# A two-helix minibinder meets a sigma factor

The starting design was a 63-residue minibinder, an acidic N-terminal loop followed by two helices, that lay across a largely helical target. That target was an ECF-subfamily RNA polymerase sigma-70 factor from Actinomycetes.

Target sequence: MGSAENEGRAGDGGRGGRSMDAESARWVRALSADGEAYEEATGRLHALLLRIAYAELNRRGSRHGITGPELDDLAHQAAADALLSITRKIGDFRGDSRFTTWAYKFVMHEVSSKLGRHFWRTAGVQLDPEAWERLPDRLGADPVRQSEARELVAALREAVDEELTERQRRVFTALAVNGVDADTLAAELGTNRNALYKTMFDARRKLRARLAANGHLPLTTARRS

Starting binder: DDDDDDVTEEEKEAARELVRELRELARELYREAEENGGDEELIDIAFAAEQLARILVHIYNVD

A model of the two together, with the target as the first chain:
């Protein structure tokens, strides 16, 4: 992973302010320009996004059987789509984070979308049990909240496995878990958005009833403010 | 009364809060992973946080 000039120490004087670090400002200026500067910046950005996409797909794709030419194709698709999204939304970047951190999110979104479509084609729900097991530990330092989150995650996985029909599970996993576009999924299944939404409605009711019966969500937000 | 939205407003607000926390956590973990050369564990957890946030949005019909 390239460092992308992240060692620019000029930002030390911009602590807590709304000032943008010098590297991020250069990205914004170039990506908002026209002509040669814009083309050069998009080329550099594409190379960065591609490295990130490869790293992420190598890590997550191998767990799900994606290797070789297929991984290469997905990496290029994710980087290209992220680039388009970033260039369309460059005006939305406000400097609240480094530009590369903001751009990283676009690649992760595209990789998630591409992997979700792949998982659908292989007919599998591929929740990473280790990552889901560790997620509650990262939701703050409060052991009570972490324990509640762990119980919620476990209950959700059990509900998906036990309450949903196979069709409900496939549609729910594709749309809700992996973020597959509804029009894309409808085309893949030979159906339409309305049928998918009805399936999601039924799945949602089952999962919500299971979680409500166990009281999980209200317990995680019992703090008064 | 077969109301398709029996989620209380309290439950929706609780879900919105958790979704915000999960999305913020994912952003922070992606940032930390980038700073640590693409730490794979951090990326895994960030992705799981995004997955859970999406699930909650769908279950509780929240933004």
């Amino acid at each position: 992973m390239g460092s992308a000039e992240n060692e620019g120490r000029a930002g030390d004087g911009g602590r807590g302010g709304r000032s943008m670090d010098a590297e991020s400002a250069r990205w914004v200026r170039a990506l908002s320009a026209d002509g040669e500067a814009y083309e050069e910046a998009t080329g550099r950005l594409h190379a960065l996004l591609l490295r990130i996409a490869y790293a992420e797909l190598n890590r997550r794709g191998s767990r799900h059987g994606i290797t070789g030419p297929e991984l290469d194709d997905l990496a290029h698709q994710a980087a290209a789509d992220a680039l388009l999204s970033i260039t369309r939304k460059i005006g939305d970047f406000r400097g609240d984070s480094r530009f590369t951190t903001w751009a990283y999110k676009f690649v992760m979104h595209e990789v998630s979308s591409k992997l979700g479509r792949h998982f659908w084609r292989t007919a599998g729900v591929q929740l990473d049990p280790e990552a889901w097991e560790r997620l509650p530990d990262r939701l703050g330092a409060d052991p009570v909240r972490q324990s509640e989150a762990r119980e919620l995650v476990a209950a959700l996985r059990e509900a998906v496995d036990e309450e949903l029909t196979e069709r409900q599970r496939r549609v729910f996993t594709a749309l809700a878990v992996n973020g597959v576009d509804a029009d894309t999924l409808a085309a893949e299944l030979g159906t339409n958005r309305n049928a998918l939404y009805k399936t999601m409605f039924d799945a949602r009711r089952k999962l919500r009833a299971r979680l409500a019966a166990n009281g999980h969500l209200p317990l995680t937000t019992a703090r008064r403010s | 009364d077969d109301d398709d939205d029996d989620v209380t407003e309290e439950e929706k607000e609780a879900a919105r809060e958790l979704v915000r926390e999960l999305r913020e956590l994912a952003r922070e973990l992606y940032r930390e992973a980038e700073e640590n050369g693409g730490d794979e564990e951090l990326i895994d957890i960030a992705f799981a946080a995004e997955q859970l946030a999406r699930i909650l949005v769908h279950i509780y019909n929240v933004d």

The binder's second helix made most of the hydrophobic contact, with Ala48, Gln51, Leu52 and Ile55 gathered around target Trp132. Its first helix formed salt bridges to target Arg145 and Arg138, while the acidic loop reached target Arg205 and Arg208.

All structures here were computed, and each change in binding reflects a model's assessment of the interface, not a measurement.

## The acidic loop and the central contacts

The first variant carried p.Val7Pro, replacing a loop valine that rested against target Arg208. It ranked higher and became the current lead. Proline kept that contact, while binder Asp5 settled against target Arg205 and binder Glu11 formed a salt bridge with Arg208. Proline restricts the backbone, which may have helped position the nearby acids.

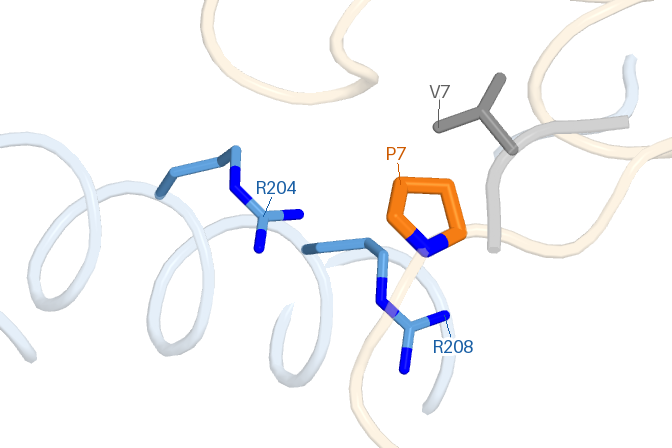
The p.Val7Pro site, with the old side chain in gray, the new one in orange, and target Arg204 and Arg208 in blue. Here and below, any dashes link polar atoms that lie close in one sampled model; the discussion ignores those that don't recur across predictions.

Next came p.Asp2Lys, p.Glu34Arg and p.Ala48Leu together. In the current lead, Asp2 and Glu34 had no consistent partner, and Ala48 sat against target Ala131 and Trp132. Predicted binding was weaker. Lys2 stayed free, Arg34 paired with target Asp73, and Leu48 additionally reached target Leu127 and Leu135. The binder shifted, and its Gln51 lost a hydrogen bond to Trp132. Leucine may have been too bulky here, though either charge reversal could have contributed.

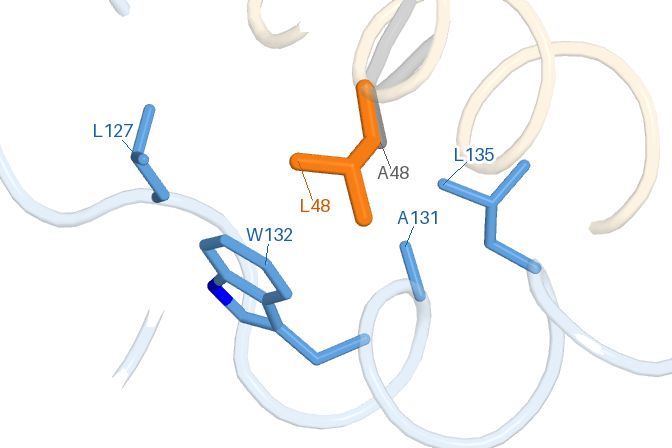
The p.Ala48Leu site among target Leu127, Ala131, Trp132 and Leu135, with the old binder superimposed on the new pose.

Another variant combined p.Glu41Asp, p.Ile45Thr and p.Ala49Leu. Glu41 had formed a salt bridge with target Arg134, Ile45 had lain against target Arg134, Leu135 and Arg138, and Ala49 had grazed Leu135. The combination was predicted to be damaging. Leu49 met Leu135 more fully, but the binder moved, Asp41 lost the bridge and Thr45 kept only Arg138. The two smaller side chains plausibly gave up more than the leucine added.

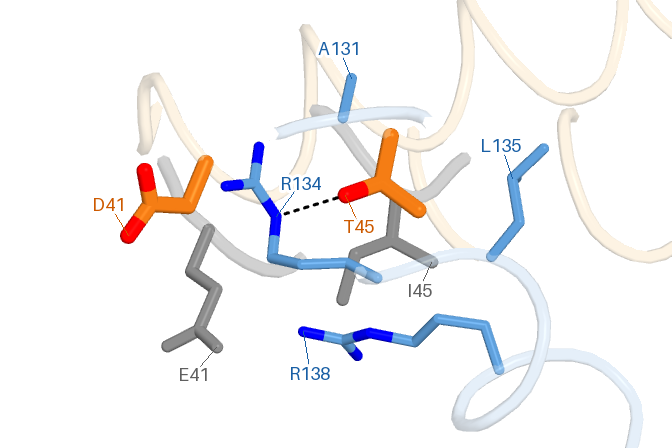
The p.Ile45Thr and p.Glu41Asp sites beside target Ala131, Arg134, Leu135 and Arg138.

## Along the first helix

The mutation p.Glu11Thr removed a glutamate that paired with target Arg208 and touched target Leu217. It was predicted to be tolerated, and the current lead stayed. Threonine only brushed Leu217, but binder Ile59 gained a backbone hydrogen bond to Arg208, perhaps offsetting the lost salt bridge.

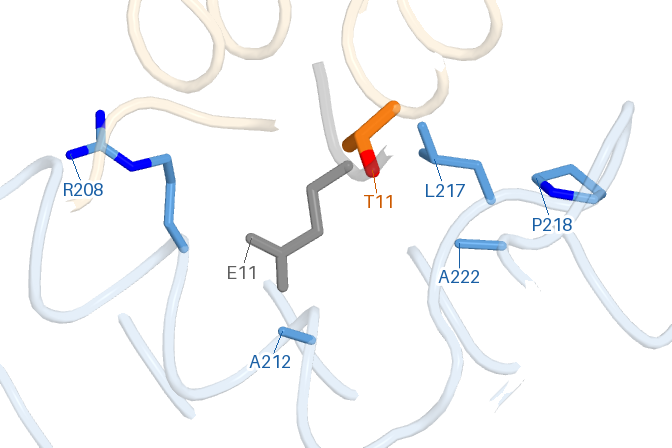
The p.Glu11Thr site near target Arg208, Leu217 and Pro218.

With p.Glu34Ser, a small polar residue replaced the unpartnered glutamate. The variant ranked about level with the current lead and was not kept. Although the binder shifted, serine merely skimmed target Thr101 and Tyr104, apparently too little contact to matter.

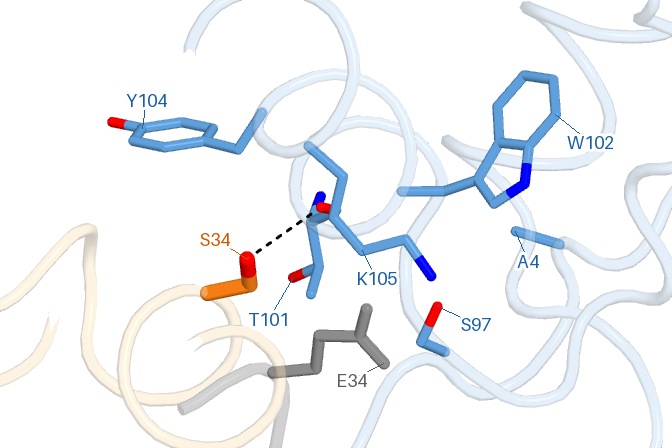
The p.Glu34Ser site near target Thr101, Tyr104 and Lys105.

At the same position, p.Glu34Asp shortened the unpartnered side chain by one carbon while keeping its charge. The modelled interaction got stronger, making this the current lead. Aspartate formed a salt bridge with target Arg98, hydrogen-bonded to target Thr100 and leaned on target Thr101. Binder Tyr30 also met Thr101, and binder Phe47 met target Met108. A carboxylate held close to the backbone seemed to suit this patch, combining a charge that serine lacked with less flexibility than glutamate.

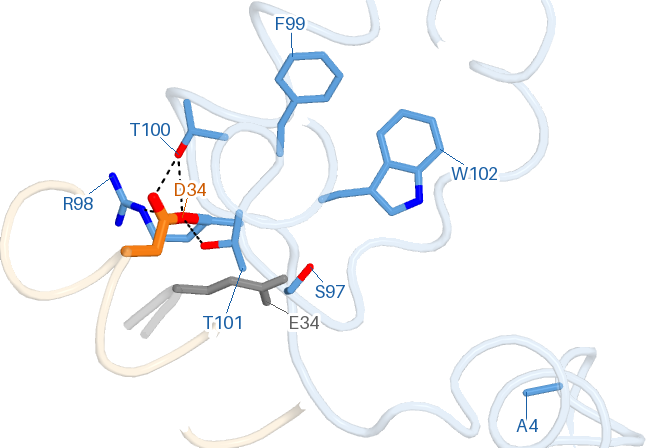
The p.Glu34Asp site beside target Arg98, Thr100 and Thr101.

The next variant brought together p.Leu25Arg, p.Arg27Glu and p.Ala48Asn. Leu25 had rested on target Arg138 and Leu139, Arg27 had no regular partner, and Ala48 still faced target Ala131 and Trp132. It ranked lower. Arg25 kept both neighbours and hydrogen-bonded to the Arg138 backbone, Glu27 found no partner, and Asn48 lost Trp132. The salt bridges from binder Glu32 to Arg138 and binder Asp34 to target Arg98 also disappeared. Either a positive charge beside Arg138 or a larger, polar group beside Trp132 could have been responsible.

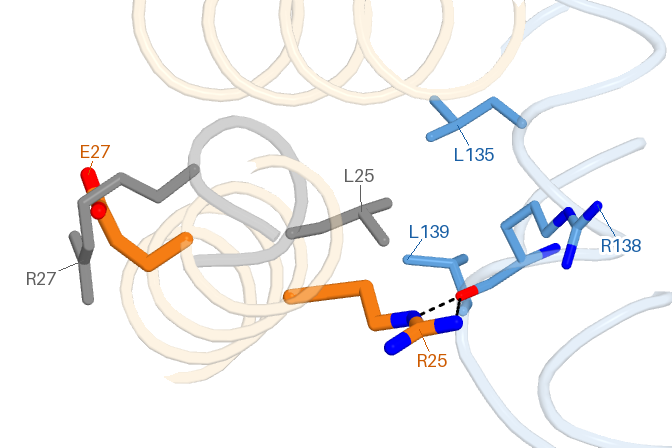
The p.Leu25Arg and p.Arg27Glu sites, with target Leu135, Arg138 and Leu139.

## Charged positions around the rim

In another trio, p.Asp6Gly, p.Arg27Glu and p.Arg31Glu changed peripheral residues. Asp6 had grazed target Arg204 and Arg208, Arg27 was free, and Arg31 had brushed target Asp96 and Thr101. Predicted binding was essentially unchanged, so the current lead remained. Glu27 formed a salt bridge with target Lys105, while Gly6 and Glu31 made only glancing contacts. Binder Asp4 lost a backbone hydrogen bond to Arg208 and binder Asp5 left target Arg205, so gains and losses may have cancelled.

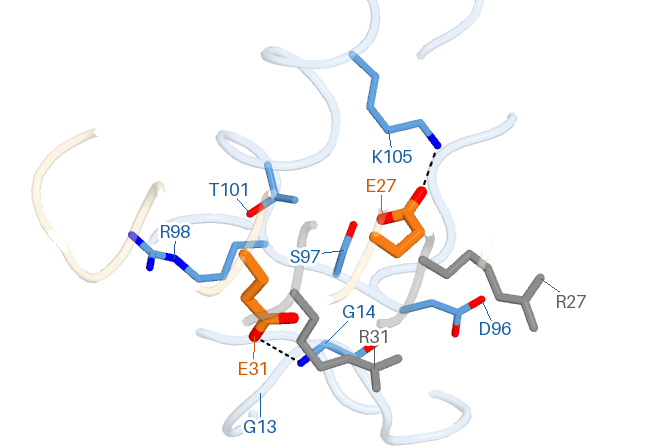
The p.Arg31Glu and p.Arg27Glu sites near target Asp96, Thr101 and Lys105.

Then p.Arg27Glu was tried alone, reversing the charge of that free arginine. It too ranked about the same, and the variant was set aside. The bridge to target Lys105 reappeared, while binder Tyr30 traded target Thr101 for Met108. Salt bridges at an interface's edge compete with water, which may explain why this one added so little.

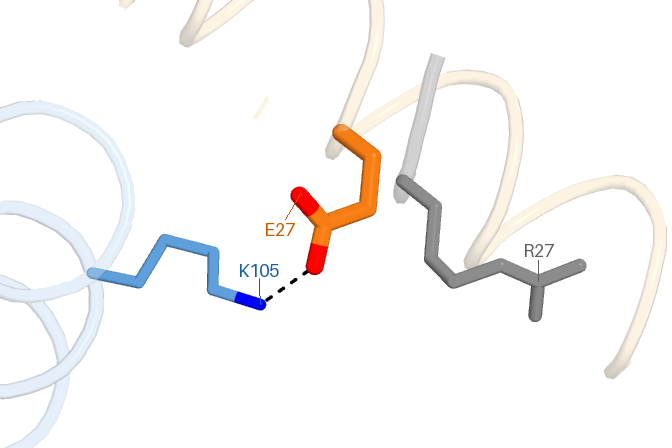
The p.Arg27Glu site opposite target Lys105.

The mutation p.Glu32Phe put an aromatic ring in place of the glutamate paired with target Arg138. This variant was expected to be a weaker binder. Phenylalanine made no lasting contact with the target, and binder Arg54 no longer rested against target Ala176. Rings can stack on arginine, but here a useful charge pair seems to have gone unreplaced.

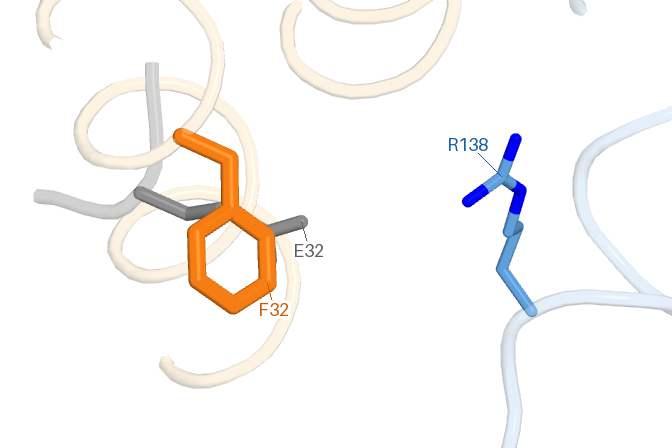
The p.Glu32Phe site next to target Arg138.

With p.Asp34Pro, proline replaced the aspartate that engaged target Arg98, Thr100 and Thr101. The modelled interaction got weaker. Proline held none of those partners, and binder Asp44 lost its salt bridge to target Arg59. Losing the polar network was the likely cause, perhaps compounded by proline's tendency to distort a helix.

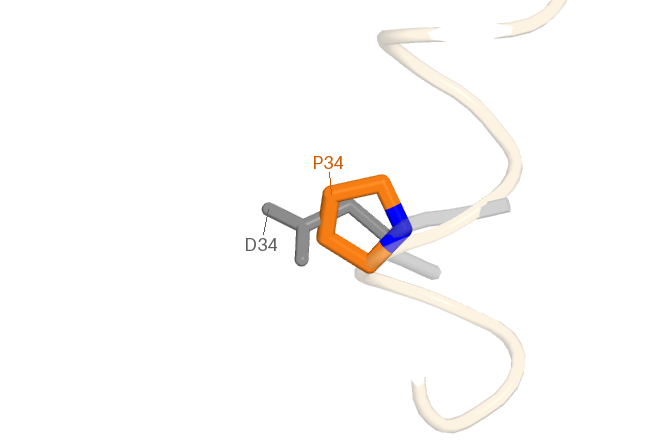
The p.Asp34Pro site, with the old binder superimposed on the new pose and no target residue near enough to draw.

## The loop and the second helix

On its own, p.Asp6Gly removed a loop side chain that lightly touched target Arg204 and Arg208. It was predicted to be tolerated but was not carried forward. Glycine still grazed Arg208. Binder Asp4 and Asp5 again lost contacts, while binder Ala14 met target Leu217 and binder His58 gained a backbone hydrogen bond to Arg204. This region appeared able to exchange contacts at little cost.

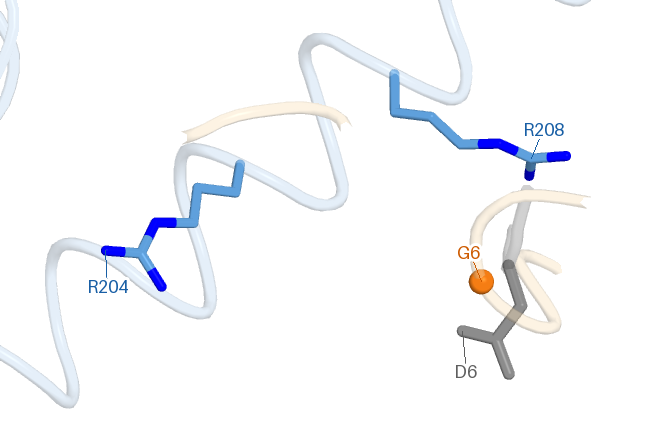
The p.Asp6Gly site near target Arg204 and Arg208.

The following variant combined p.Pro7Tyr, p.Ala14Ile and p.Ile59Glu. Pro7 had skimmed target Arg204 and Arg208, Ala14 had touched target Leu219, and Ile59 had nestled against target Leu207 and Arg208. Predicted binding was far weaker. The model could not place the binder reliably, so no new contacts could be assigned. A charge in the largely hydrophobic surroundings of position 59 was a plausible cause, but added bulk at positions 7 and 14 could also have mattered.

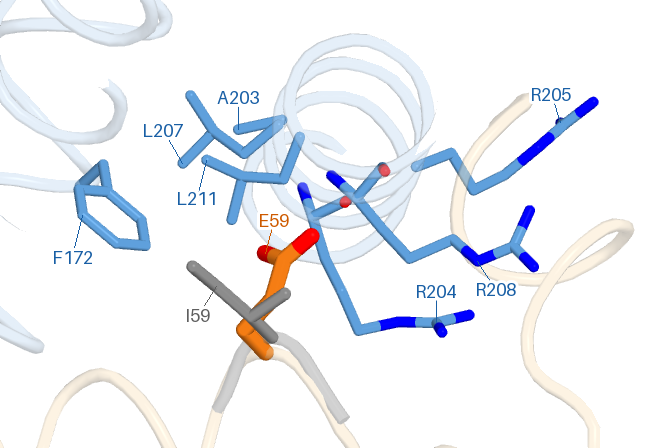
The p.Ile59Glu site near target Phe172, Leu207, Arg208 and Leu211, with the variant superimposed on the earlier design's pose.

Near the start of the second helix, p.Glu40Pro replaced a glutamate in faint contact with target Ala55 and Arg59. The ranking hardly moved, and the current lead stood. Proline had no stable partner, and binder Asp34 lost its hydrogen bond to target Thr100. Helices often accept proline in their first turn, which probably limited the cost.

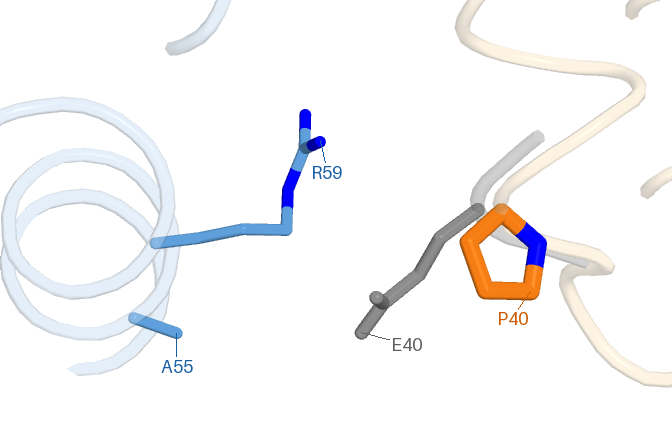
The p.Glu40Pro site near target Ala55 and Arg59.

Next, p.Thr8Tyr, p.Glu41Phe and p.Ile55Leu arrived together. Thr8 had brushed target Arg208, Glu41 had paired with target Arg134, and Ile55 had sat among target Trp132, Leu156, Phe172 and Val177. The set was predicted to be severely damaging. Tyr8 lay against Arg208 and Phe41 against Arg134, but the salt bridge was gone, and Leu55 kept only Leu156 and Phe172. Leucine's different branching may have fitted this pocket poorly, although its effect could not be separated from the other two.

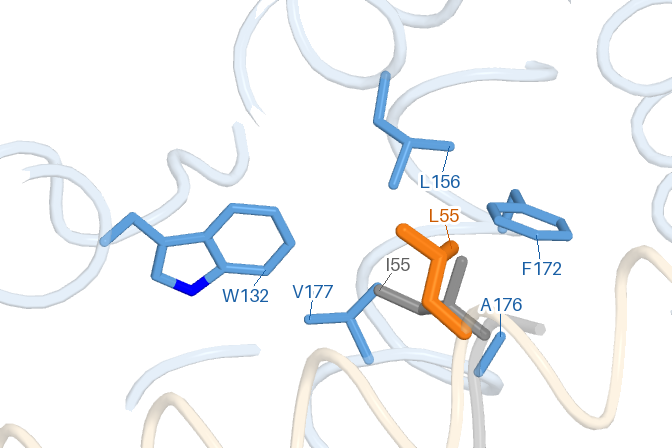
The p.Ile55Leu site among target Trp132, Leu156, Phe172 and Val177.

Another combination comprised p.Asp1Ser, p.Arg27Glu and p.Asp44Ser. Asp1 and Arg27 had no consistent partners, while Asp44 paired with target Arg59 but sat near the negatively charged target Glu56. The variant ranked higher and became the current lead. Ser1 stayed free, Glu27 bridged to target Lys105, and Ser44 hydrogen-bonded to target Glu56 and Asp128. Binder Tyr30 and Asp34 also engaged target Tyr104. Since p.Arg27Glu alone had changed little, replacing repulsion with hydrogen bonds at position 44 was a reasonable explanation, though no variant isolated it.

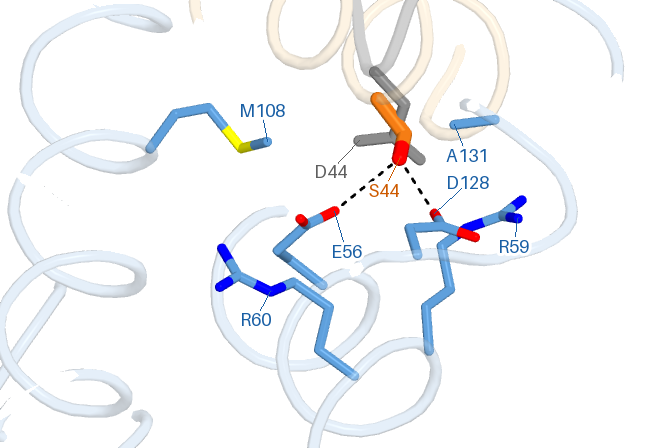
The p.Asp44Ser site among target Glu56, Arg59 and Asp128.

## The interface as a whole

That variant was the best overall and ranked far higher than the starting design, with a confidently predicted interface. It carried p.Asp1Ser, p.Val7Pro, p.Arg27Glu, p.Glu34Asp and p.Asp44Ser.

Final binder: SDDDDDPTEEEKEAARELVRELRELAEELYREADENGGDEELISIAFAAEQLARILVHIYNVD

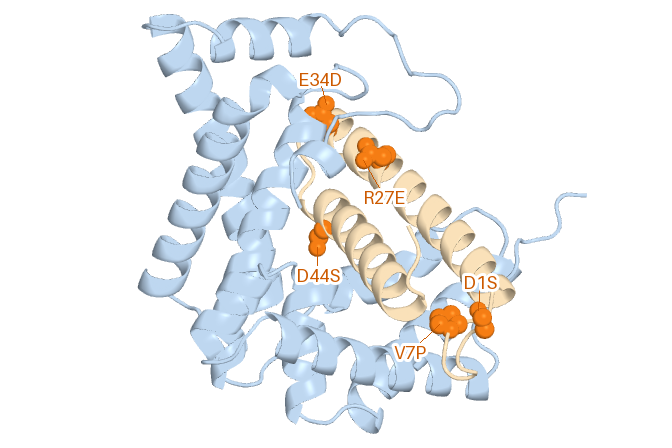
The final complex, with the target in pale blue, the binder in pale orange and side chains that differ from the start as orange spheres.

The predictions favored keeping the second helix's central contacts: a small Ala48, a hydrogen-bonding Gln51 and hydrophobic Leu52 and Ile55 around target Trp132, flanked by Ile45 and Ile59. Variants that enlarged position 48, made 45 polar, reshaped 55 or charged 59 all ranked lower, though each carried other mutations too.

Around that core, the predictions favored proline at binder position 7 and acids facing target arginines: a short aspartate at 34 for Arg98, glutamate at 32 for Arg138 and, less certainly, glutamate at 41 for Arg134. Beside the target's own acids, Glu56 and Asp128, they leaned toward a small, neutral hydrogen-bond donor at 44. Binder positions 6, 11, 27 and 40 accepted the substitutions tried, whereas phenylalanine at 32 and proline at 34 were the single mutations the predictions argued against.